The starting design is a helical minibinder of 94 residues, set against an ArsR-type helix-turn-helix domain from Bacillales.

Target: MEPLDDVAKLAKALGHPIRVCILDMLLAKRRFCGDLVAQLGLAQSTVSHHLKILRESGLVVAQEQGTWVCYEVNRQRLHDLRNHLDRWLAGERLCGGFPPETERSRSNS

Starting design: NEEEEIVLRTAGLIINLVDAAENGEPVDKYIEKLKKVDLKYVKKAAEKLEEEIEQEEPEDEEDEEGKKFLKKVVKLMKAYAESGELFILALLAN

Backbone model:
């Protein structure tokens, strides 16, 4: 996946305050959906919706624990986002496909 | 309370089962856990989710897709609770 697309995917997944809160809570420890529901004061449908979005981005993994399902952060995916942002700030171009790869566009000379 | 927790966890199991099935992922572990759950909790989970979904108004396309997925889950939960046939969840999830 191109860095531009990966940055957009990860940023979209984080682009909701509820999803940021869920990630923050999961960074502290693995949790059942019920724990998230109780602490956030949200309907299970709402929490499950946001967990699905986070899972599809790769930021959250659903795992078996005992009889039920729990969730945890995929820390590597957060590191991926951090690495994208670090390289971007260091001057790497995310839009490397404009123009074609054989020509670097930033010089304009 | 304890019953509310069982209902909530039952919904979570089925939501994850349907999600895994739609993505072509293994579902056996969810099915094995669900075999141990009394069908009355599946029925209660479906009713609770349906009520929650009806009270929510989607704000954008992301919310609409989420609502659409959960409506499918509710339909499958009701079918399973009525029939007792676990394959309904796996078969209808695609």
């Amino acid at each position: 996946m191109e860095p531009l697309d990966d940055v957009a995917k990860l940023a979209k997944a984080l682009g909701h305050p509820i999803r940021v809160c869920i990630l923050d809570m999961l960074l502290a420890k693995r949790r059942f959906c019920g724990d998230l529901v109780a602490q956030l004061g949200l309907a299970q449908s709402t929490v499950s919706h946001h967990l699905k979005i986070l899972r599809e981005s790769g930021l959250v993994v659903a795992q078996e624990q005992g009889t039920w399902v729990c969730y945890e952060v995929n820390r590597q995916r957060l590191h991926d986002l951090r690495n994208h942002l670090d390289r971007w700030l260091a001057g790497e171009r995310l839009c490397g496909g404009f123009p074609p790869e054989t020509e670097r566009s930033r010089s304009n000379s | 309370n304890e019953e509310e927790e069982i209902v909530l966890r039952t919904a979570g199991l089925i939501i994850n089962l349907v999600d895994a099935a739609e993505n072509g992922e293994p579902v056996d572990k969810y099915i094995e856990k669900l075999k141990k759950v009394d069908l009355k909790y599946v029925k209660k989970a479906a009713e609770k989710l349906e009520e929650e979904i009806e009270q929510e108004e989607p704000e954008d396309e992301e919310d609409e897709e989420g609502k659409k997925f959960l409506k499918k889950v509710v339909k499958l939960m009701k079918a399973y609770a009525e029939s007792g046939e676990l394959f309904i969840l796996a078969l209808l999830a695609n």

The binder's first helix runs from the target's G34 and Q44 across to K52 and R55. Its second helix lies against the target's strands around W68, while its third and fourth flank the target helix carrying S45 and H49. All structures and binding outcomes here are computed, not measured.

## Step 1: E85D

E85D seemingly lowers the predicted affinity relative to the running best, for now the starting design. Neither acid makes a steady target contact from this binder loop. Elsewhere, salt bridges form to the target's K52 and E64, while packing on its V69 and S45 is lost. Nothing local explains the result.

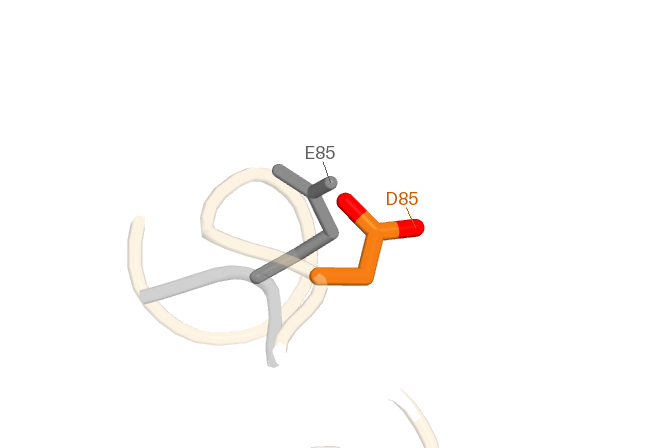
E85D, with the old binder laid onto the new pose, the old side chain gray and the new one orange; target residues, blue in close-ups, are too distant to appear. Here and below, any dashes link polar atoms that lie close in one sampled model; the text follows the consensus of the predictions, so the two can differ.

## Step 2: L13A and I53M

L13A and I53M leave a weaker predicted binder. Binder L13 only grazes the target's T67, W68 and V69, and binder I53 only grazes S45. The variant has no reliable pose, so we cannot see which substitution is responsible.

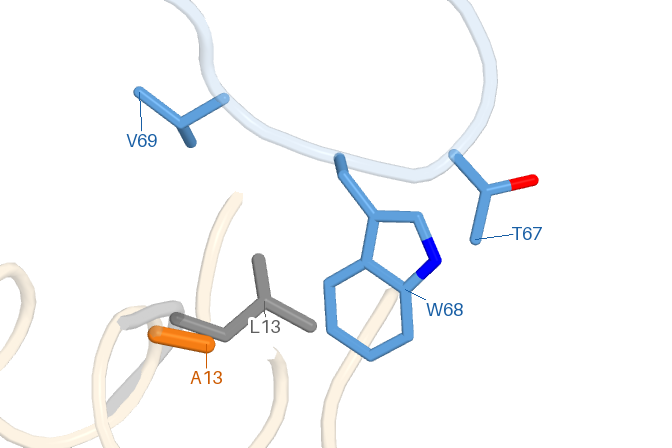
L13A beside the target's T67, W68 and V69.

## Step 3: E52D and E62R

The E52D, E62R form is predicted to grip far less tightly. Binder E52 hydrogen-bonds to the target's backbone at Q44 and S45, and binder E62 forms a salt bridge with the target's R19. Aspartate may fall short of that backbone, and arginine would face a like charge. Either could explain why the variant cannot be placed with confidence.

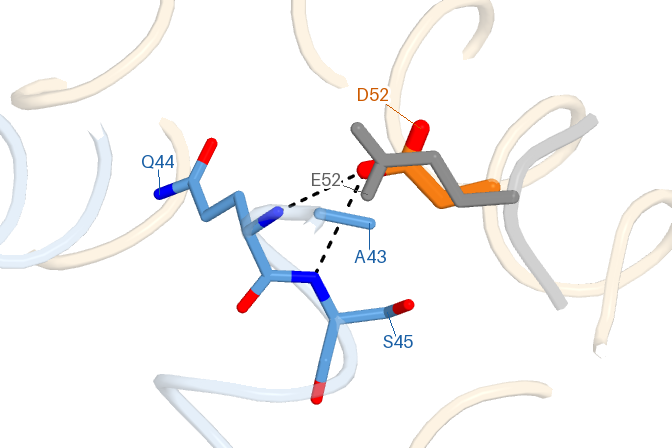
E52D with the target's A43, Q44 and S45.

## Step 4: A11E and E62T

A11E with E62T seems to hurt predicted binding badly, and no dependable pose emerges. Binder A11 sits just within reach of the target's Q44, where glutamate adds bulk and charge. Threonine at 62 cannot supply the salt bridge to R19, though the two effects cannot be separated.

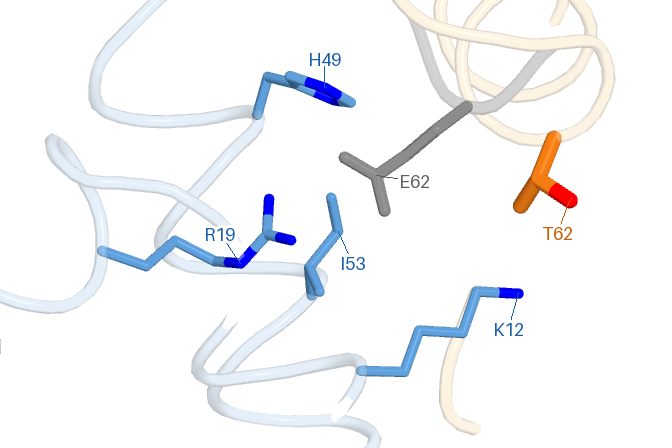
E62T, laid onto the earlier design's pose, with the target's K12, R19, H49 and I53.

## Step 5: N16Q

The N16Q variant's predicted affinity is about the same as that of the running best. Glutamine keeps asparagine's hydrogen bond to the target's Y71 and extends to A62 and V69. The longer amide fits, but brings no clear gain, so N16 stays.

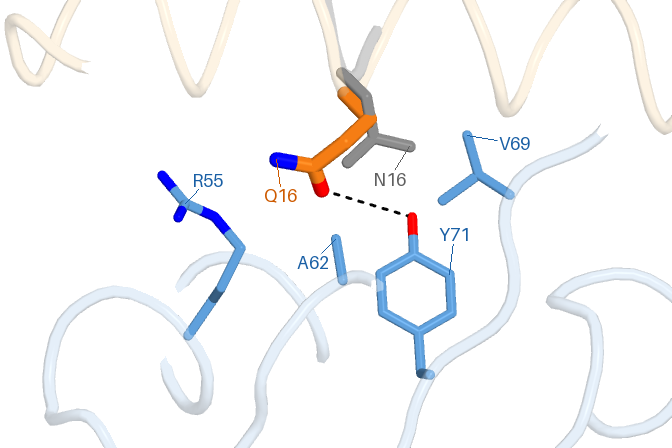
N16Q among the target's R55, A62, V69 and Y71.

## Step 6: E56T

E56T leaves a roughly equal binder in the prediction. Binder E56 hydrogen-bonds to the target's S45, whereas threonine makes no lasting contact. That bond from a loop appears dispensable, but with nothing gained, the substitution is not kept.

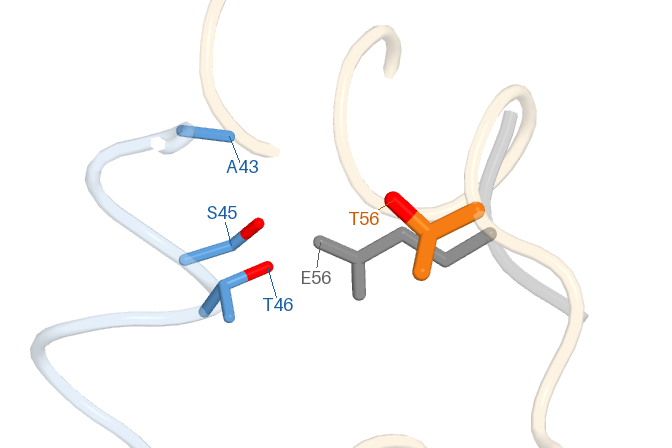
E56T near the target's A43, S45 and T46.

## Step 7: A11L and D63S

The A11L, D63S form has a much looser predicted grip, with its position on the target uncertain. Leucine enlarges the small binder residue near the target's Q44, and serine replaces the carboxylate that hydrogen-bonds to H49. Both larger residues tried at 11 have fared badly, hinting at limited room, but each came with another substitution.

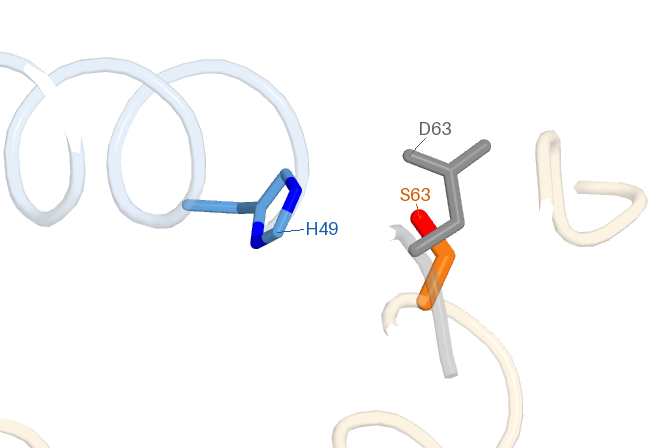
D63S next to the target's H49.

## Step 8: L8D

L8D seems very damaging to predicted binding. Binder L8 rests on the target's C33, G34, V37 and Q44, with a backbone hydrogen bond to Q44. Aspartate yields no trustworthy pose. A charged group probably pays heavily to shed its water against this largely nonpolar patch.

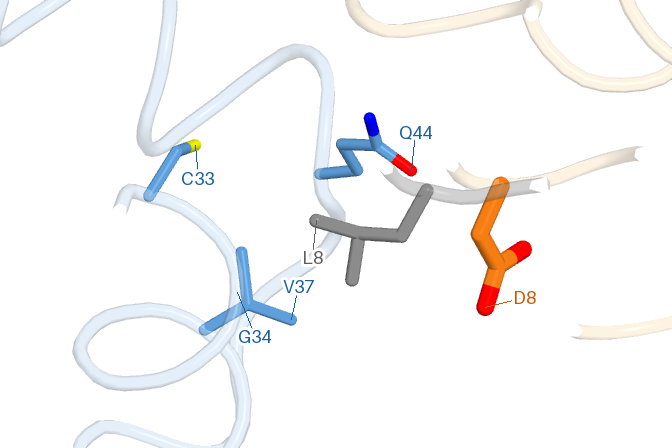
L8D against the target's C33, G34, V37 and Q44.

## Step 9: L8I and L86M

With L8I and L86M, predicted affinity is higher than that of the running best. Isoleucine keeps the packing and backbone bond with the target's Q44, but loses steady contact with C33, G34 and V37. Position 86 stays off the interface, and binder K29 gains a salt bridge to the target's E64. These contacts neither clearly explain the gain nor single out a substitution. Both carry forward in the new running best.

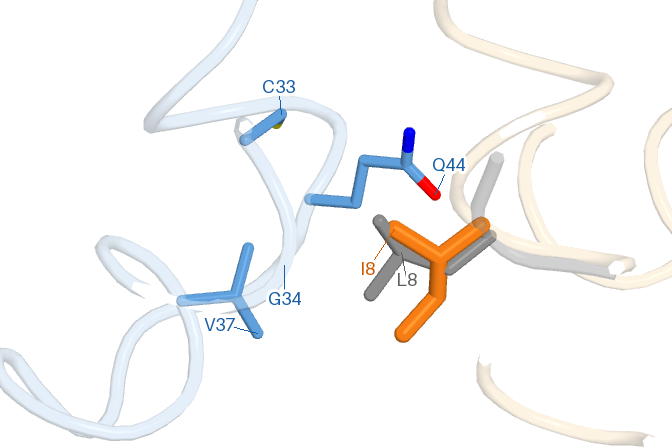
L8I with the target's C33, G34, V37 and Q44.

## Step 10: Y30F and I53L

Y30F and I53L leave the binder weaker in the prediction. Phenylalanine lies on the target's V69 just as tyrosine does, and leucine, like isoleucine, only brushes S45. Binder K29 loses its salt bridge, but the contacts offer little other explanation.

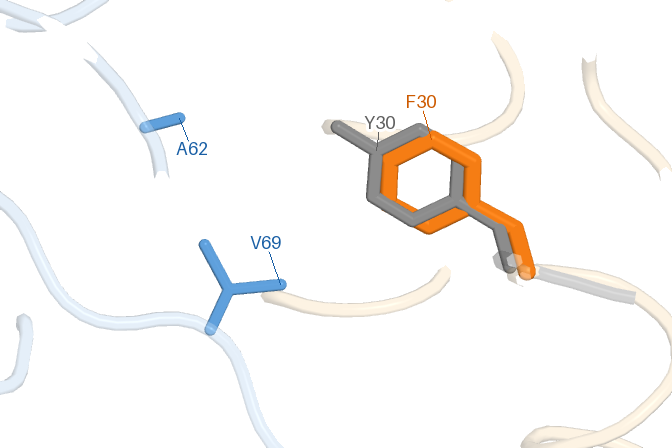
Y30F by the target's A62 and V69.

## Step 11: I53V

The I53V form is expected to grip about as tightly as the running best. Either side chain hardly reaches the target's S45. Binder K29's salt bridge and one of binder E52's hydrogen bonds to S45 disappear at no evident cost, so the K29 bridge alone probably does not explain the previous two steps. I53 stays.

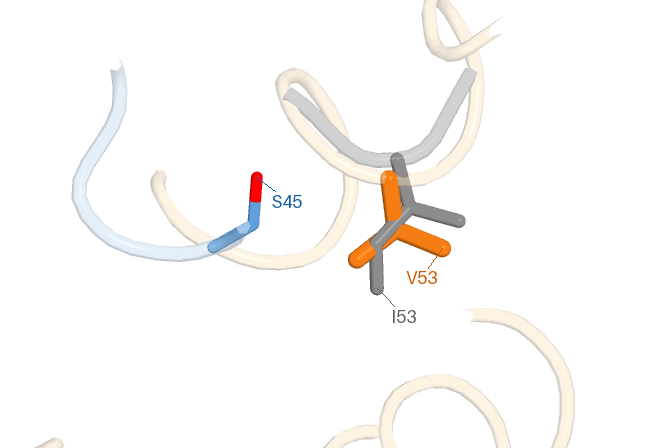
I53V near the target's S45.

## Step 12: D19Y and F69L

D19Y with F69L seems to hurt predicted binding severely. Binder D19 forms salt bridges with the target's K52 and R55, and tyrosine lies against both without balancing their charge. Leucine at 69 loses phenylalanine's contact with K52. Binder E22 picks up a bridge to that lysine, but packing on Q44, S45 and E64 slips. Disturbing two partners of K52 at once plausibly accounts for the drop.

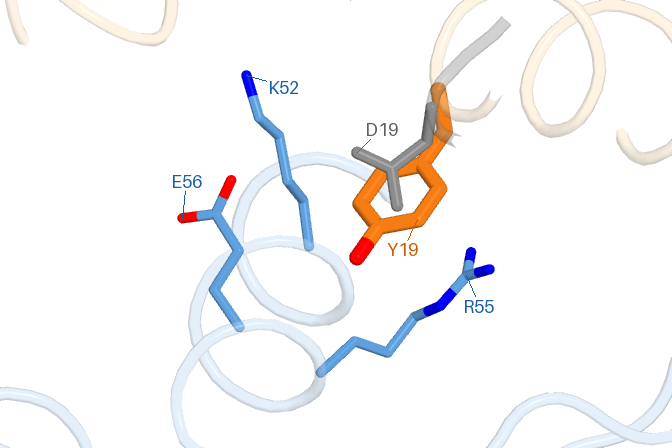
D19Y facing the target's K52, R55 and E56.

## Step 13: L13N and K48A

The L13N, K48A variant's computed affinity is far lower, and its pose is unresolved. Binder L13 only skims the target around W68, as binder K48 does at Q44, so lost contacts explain little. Asparagine is polar and a poor helix former, and might unsettle the first helix, though neither substitution is isolated.

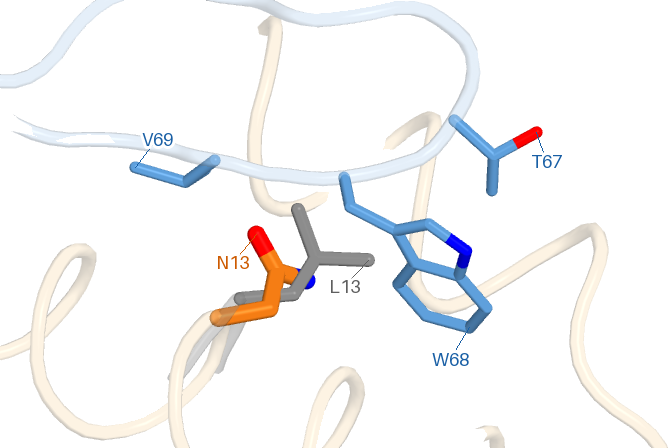
L13N, laid onto the earlier design's pose, with the target's T67, W68 and V69.

## Step 14: K33Q and E52S

K33Q and E52S leave a much weaker predicted binder with no convincing pose. Binder K33 forms a salt bridge with the target's E64 and a hydrogen bond to the backbone of G66. Glutamine lacks the charge for that bridge, while serine at 52 is probably too short to reach the backbone at Q44 and S45.

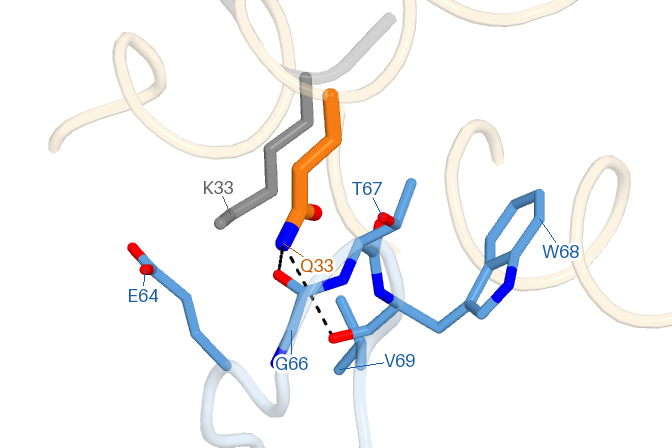
K33Q beside the target's E64, G66, T67, W68 and V69.

## Step 15: N16L

The N16L form is predicted to grip the target more tightly. Leucine gives up the hydrogen bond to the target's Y71 and nestles among R55, A62, V69 and Y71. Binder K29's bridge and Y30's contact with V69 are lost. Since glutamine reached part of this patch without benefit, nonpolar character probably matters more here than reach alone. N16L joins the running best.

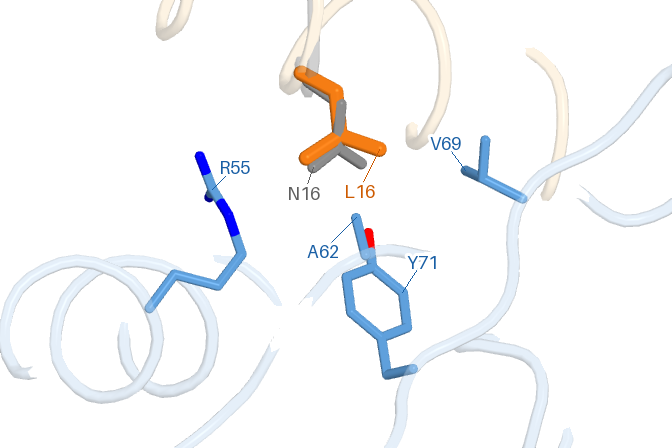
N16L among the target's R55, A62, V69 and Y71.

## Step 16: L16I and D19I

L16I with D19I seems to harm predicted binding greatly, leaving no reliable pose. Isoleucine branches closer to the backbone and may fit the patch around the target's Y71 less well. At 19, it removes the charge that pairs with K52 and R55. This echoes step 12, although again D19 is not changed alone.

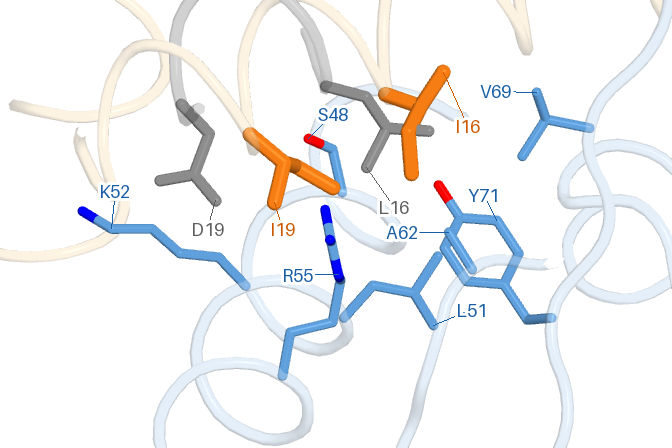
L16I and D19I with the target's S48, L51, K52, R55, A62, V69 and Y71.

## Step 17: K33Q

K33Q alone gives a lower predicted affinity than the running best. Glutamine still touches the target's T67, but loses lysine's links to E64 and G66 and gains nothing in exchange. The milder drop than in step 14 suggests that E52S contributed there, though the running best has since changed.

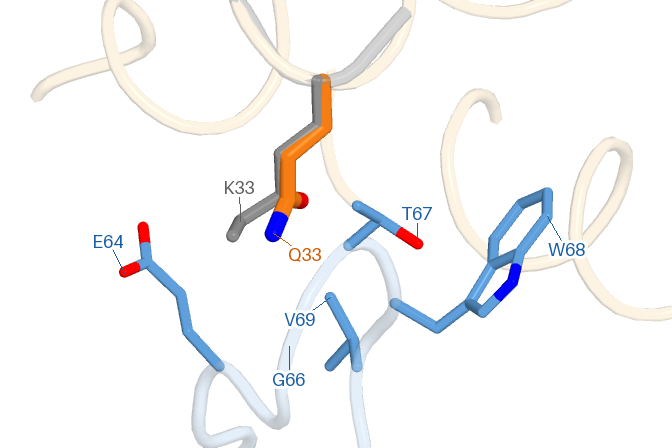
K33Q with the target's E64, G66, T67, W68 and V69.

## Step 18: I8H and E62M

I8H and E62M leave a weaker binder, as modelled. Histidine preserves the contacts with the target's G34 and Q44 and adds a hydrogen bond to Q44. Methionine leaves R19 and I53 for the target's S45 and H49, and binder E56 lets go of S45. The missing R19 salt bridge is a plausible cause, though histidine may contribute.

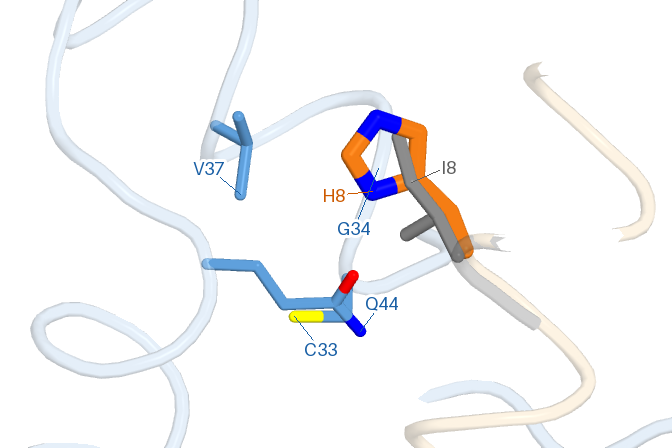
I8H against the target's C33, G34, V37 and Q44.

## Step 19: G12D and K33I

The G12D, K33I form has a tighter predicted grip. Where glycine scarcely meets the target's Q44, aspartate rests against C33 and Y71 and hydrogen-bonds to Y71, giving it a polar partner again. Isoleucine at 33 trades lysine's polar links for packing on W68, a nonpolar contact that glutamine did not make. Binder Y30 returns to V69, and binder K48 hydrogen-bonds to Q44. Either substitution could drive the gain, and both are kept.

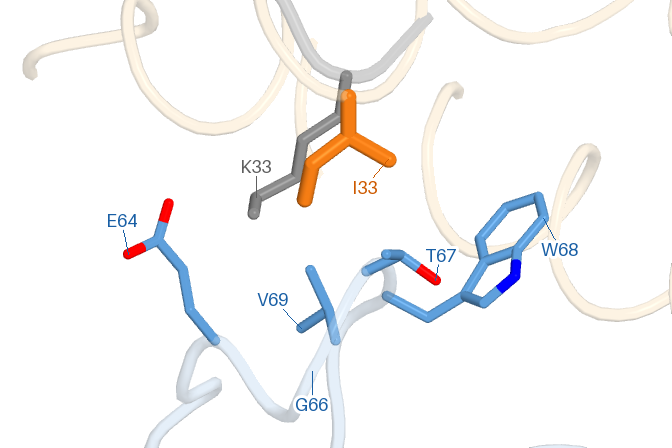
K33I beside the target's E64, G66, T67, W68 and V69.

## What this target wants

The best design overall carries L8I, G12D, N16L, K33I and L86M. Its interface is modelled with confidence, and its predicted binding is far better than at the start.

Final design: NEEEEIVIRTADLIILLVDAAENGEPVDKYIEILKKVDLKYVKKAAEKLEEEIEQEEPEDEEDEEGKKFLKKVVKLMKAYAESGEMFILALLAN

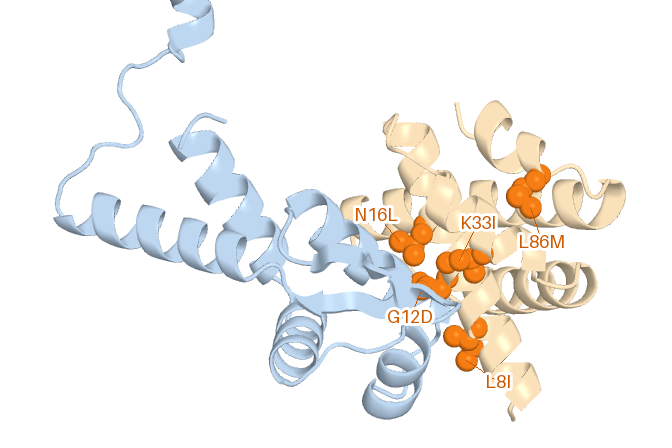
The final complex, with the target pale blue, the binder pale orange and side chains that differ from the start as orange spheres.

The clearest preferences lie on the binder's first helix. The predictions favor leucine over an amide at 16, against the target's A62, V69 and Y71, and a nonpolar residue at 8, near Q44, where aspartate should be avoided. They also favor aspartate at 12 together with isoleucine at 33, which joins binder R9, L13 and V37 around the target's W68. Glutamine at 33, with neither lysine's charge nor isoleucine's packing, is disfavored.

Around that packing, the predictions favor keeping the binder's acids: D19 for the target's K52 and R55, E52 for the backbone at Q44 and S45, E62 for R19, and D63 for H49. They also lean toward keeping binder A11 small, L13 nonpolar and F69 aromatic. These positions were only changed in paired substitutions, so their individual importance remains an inference. Binder positions 53 and 56 tolerate valine and threonine respectively, while the result at 85 shows that even a conservative substitution away from the interface can lower predicted affinity.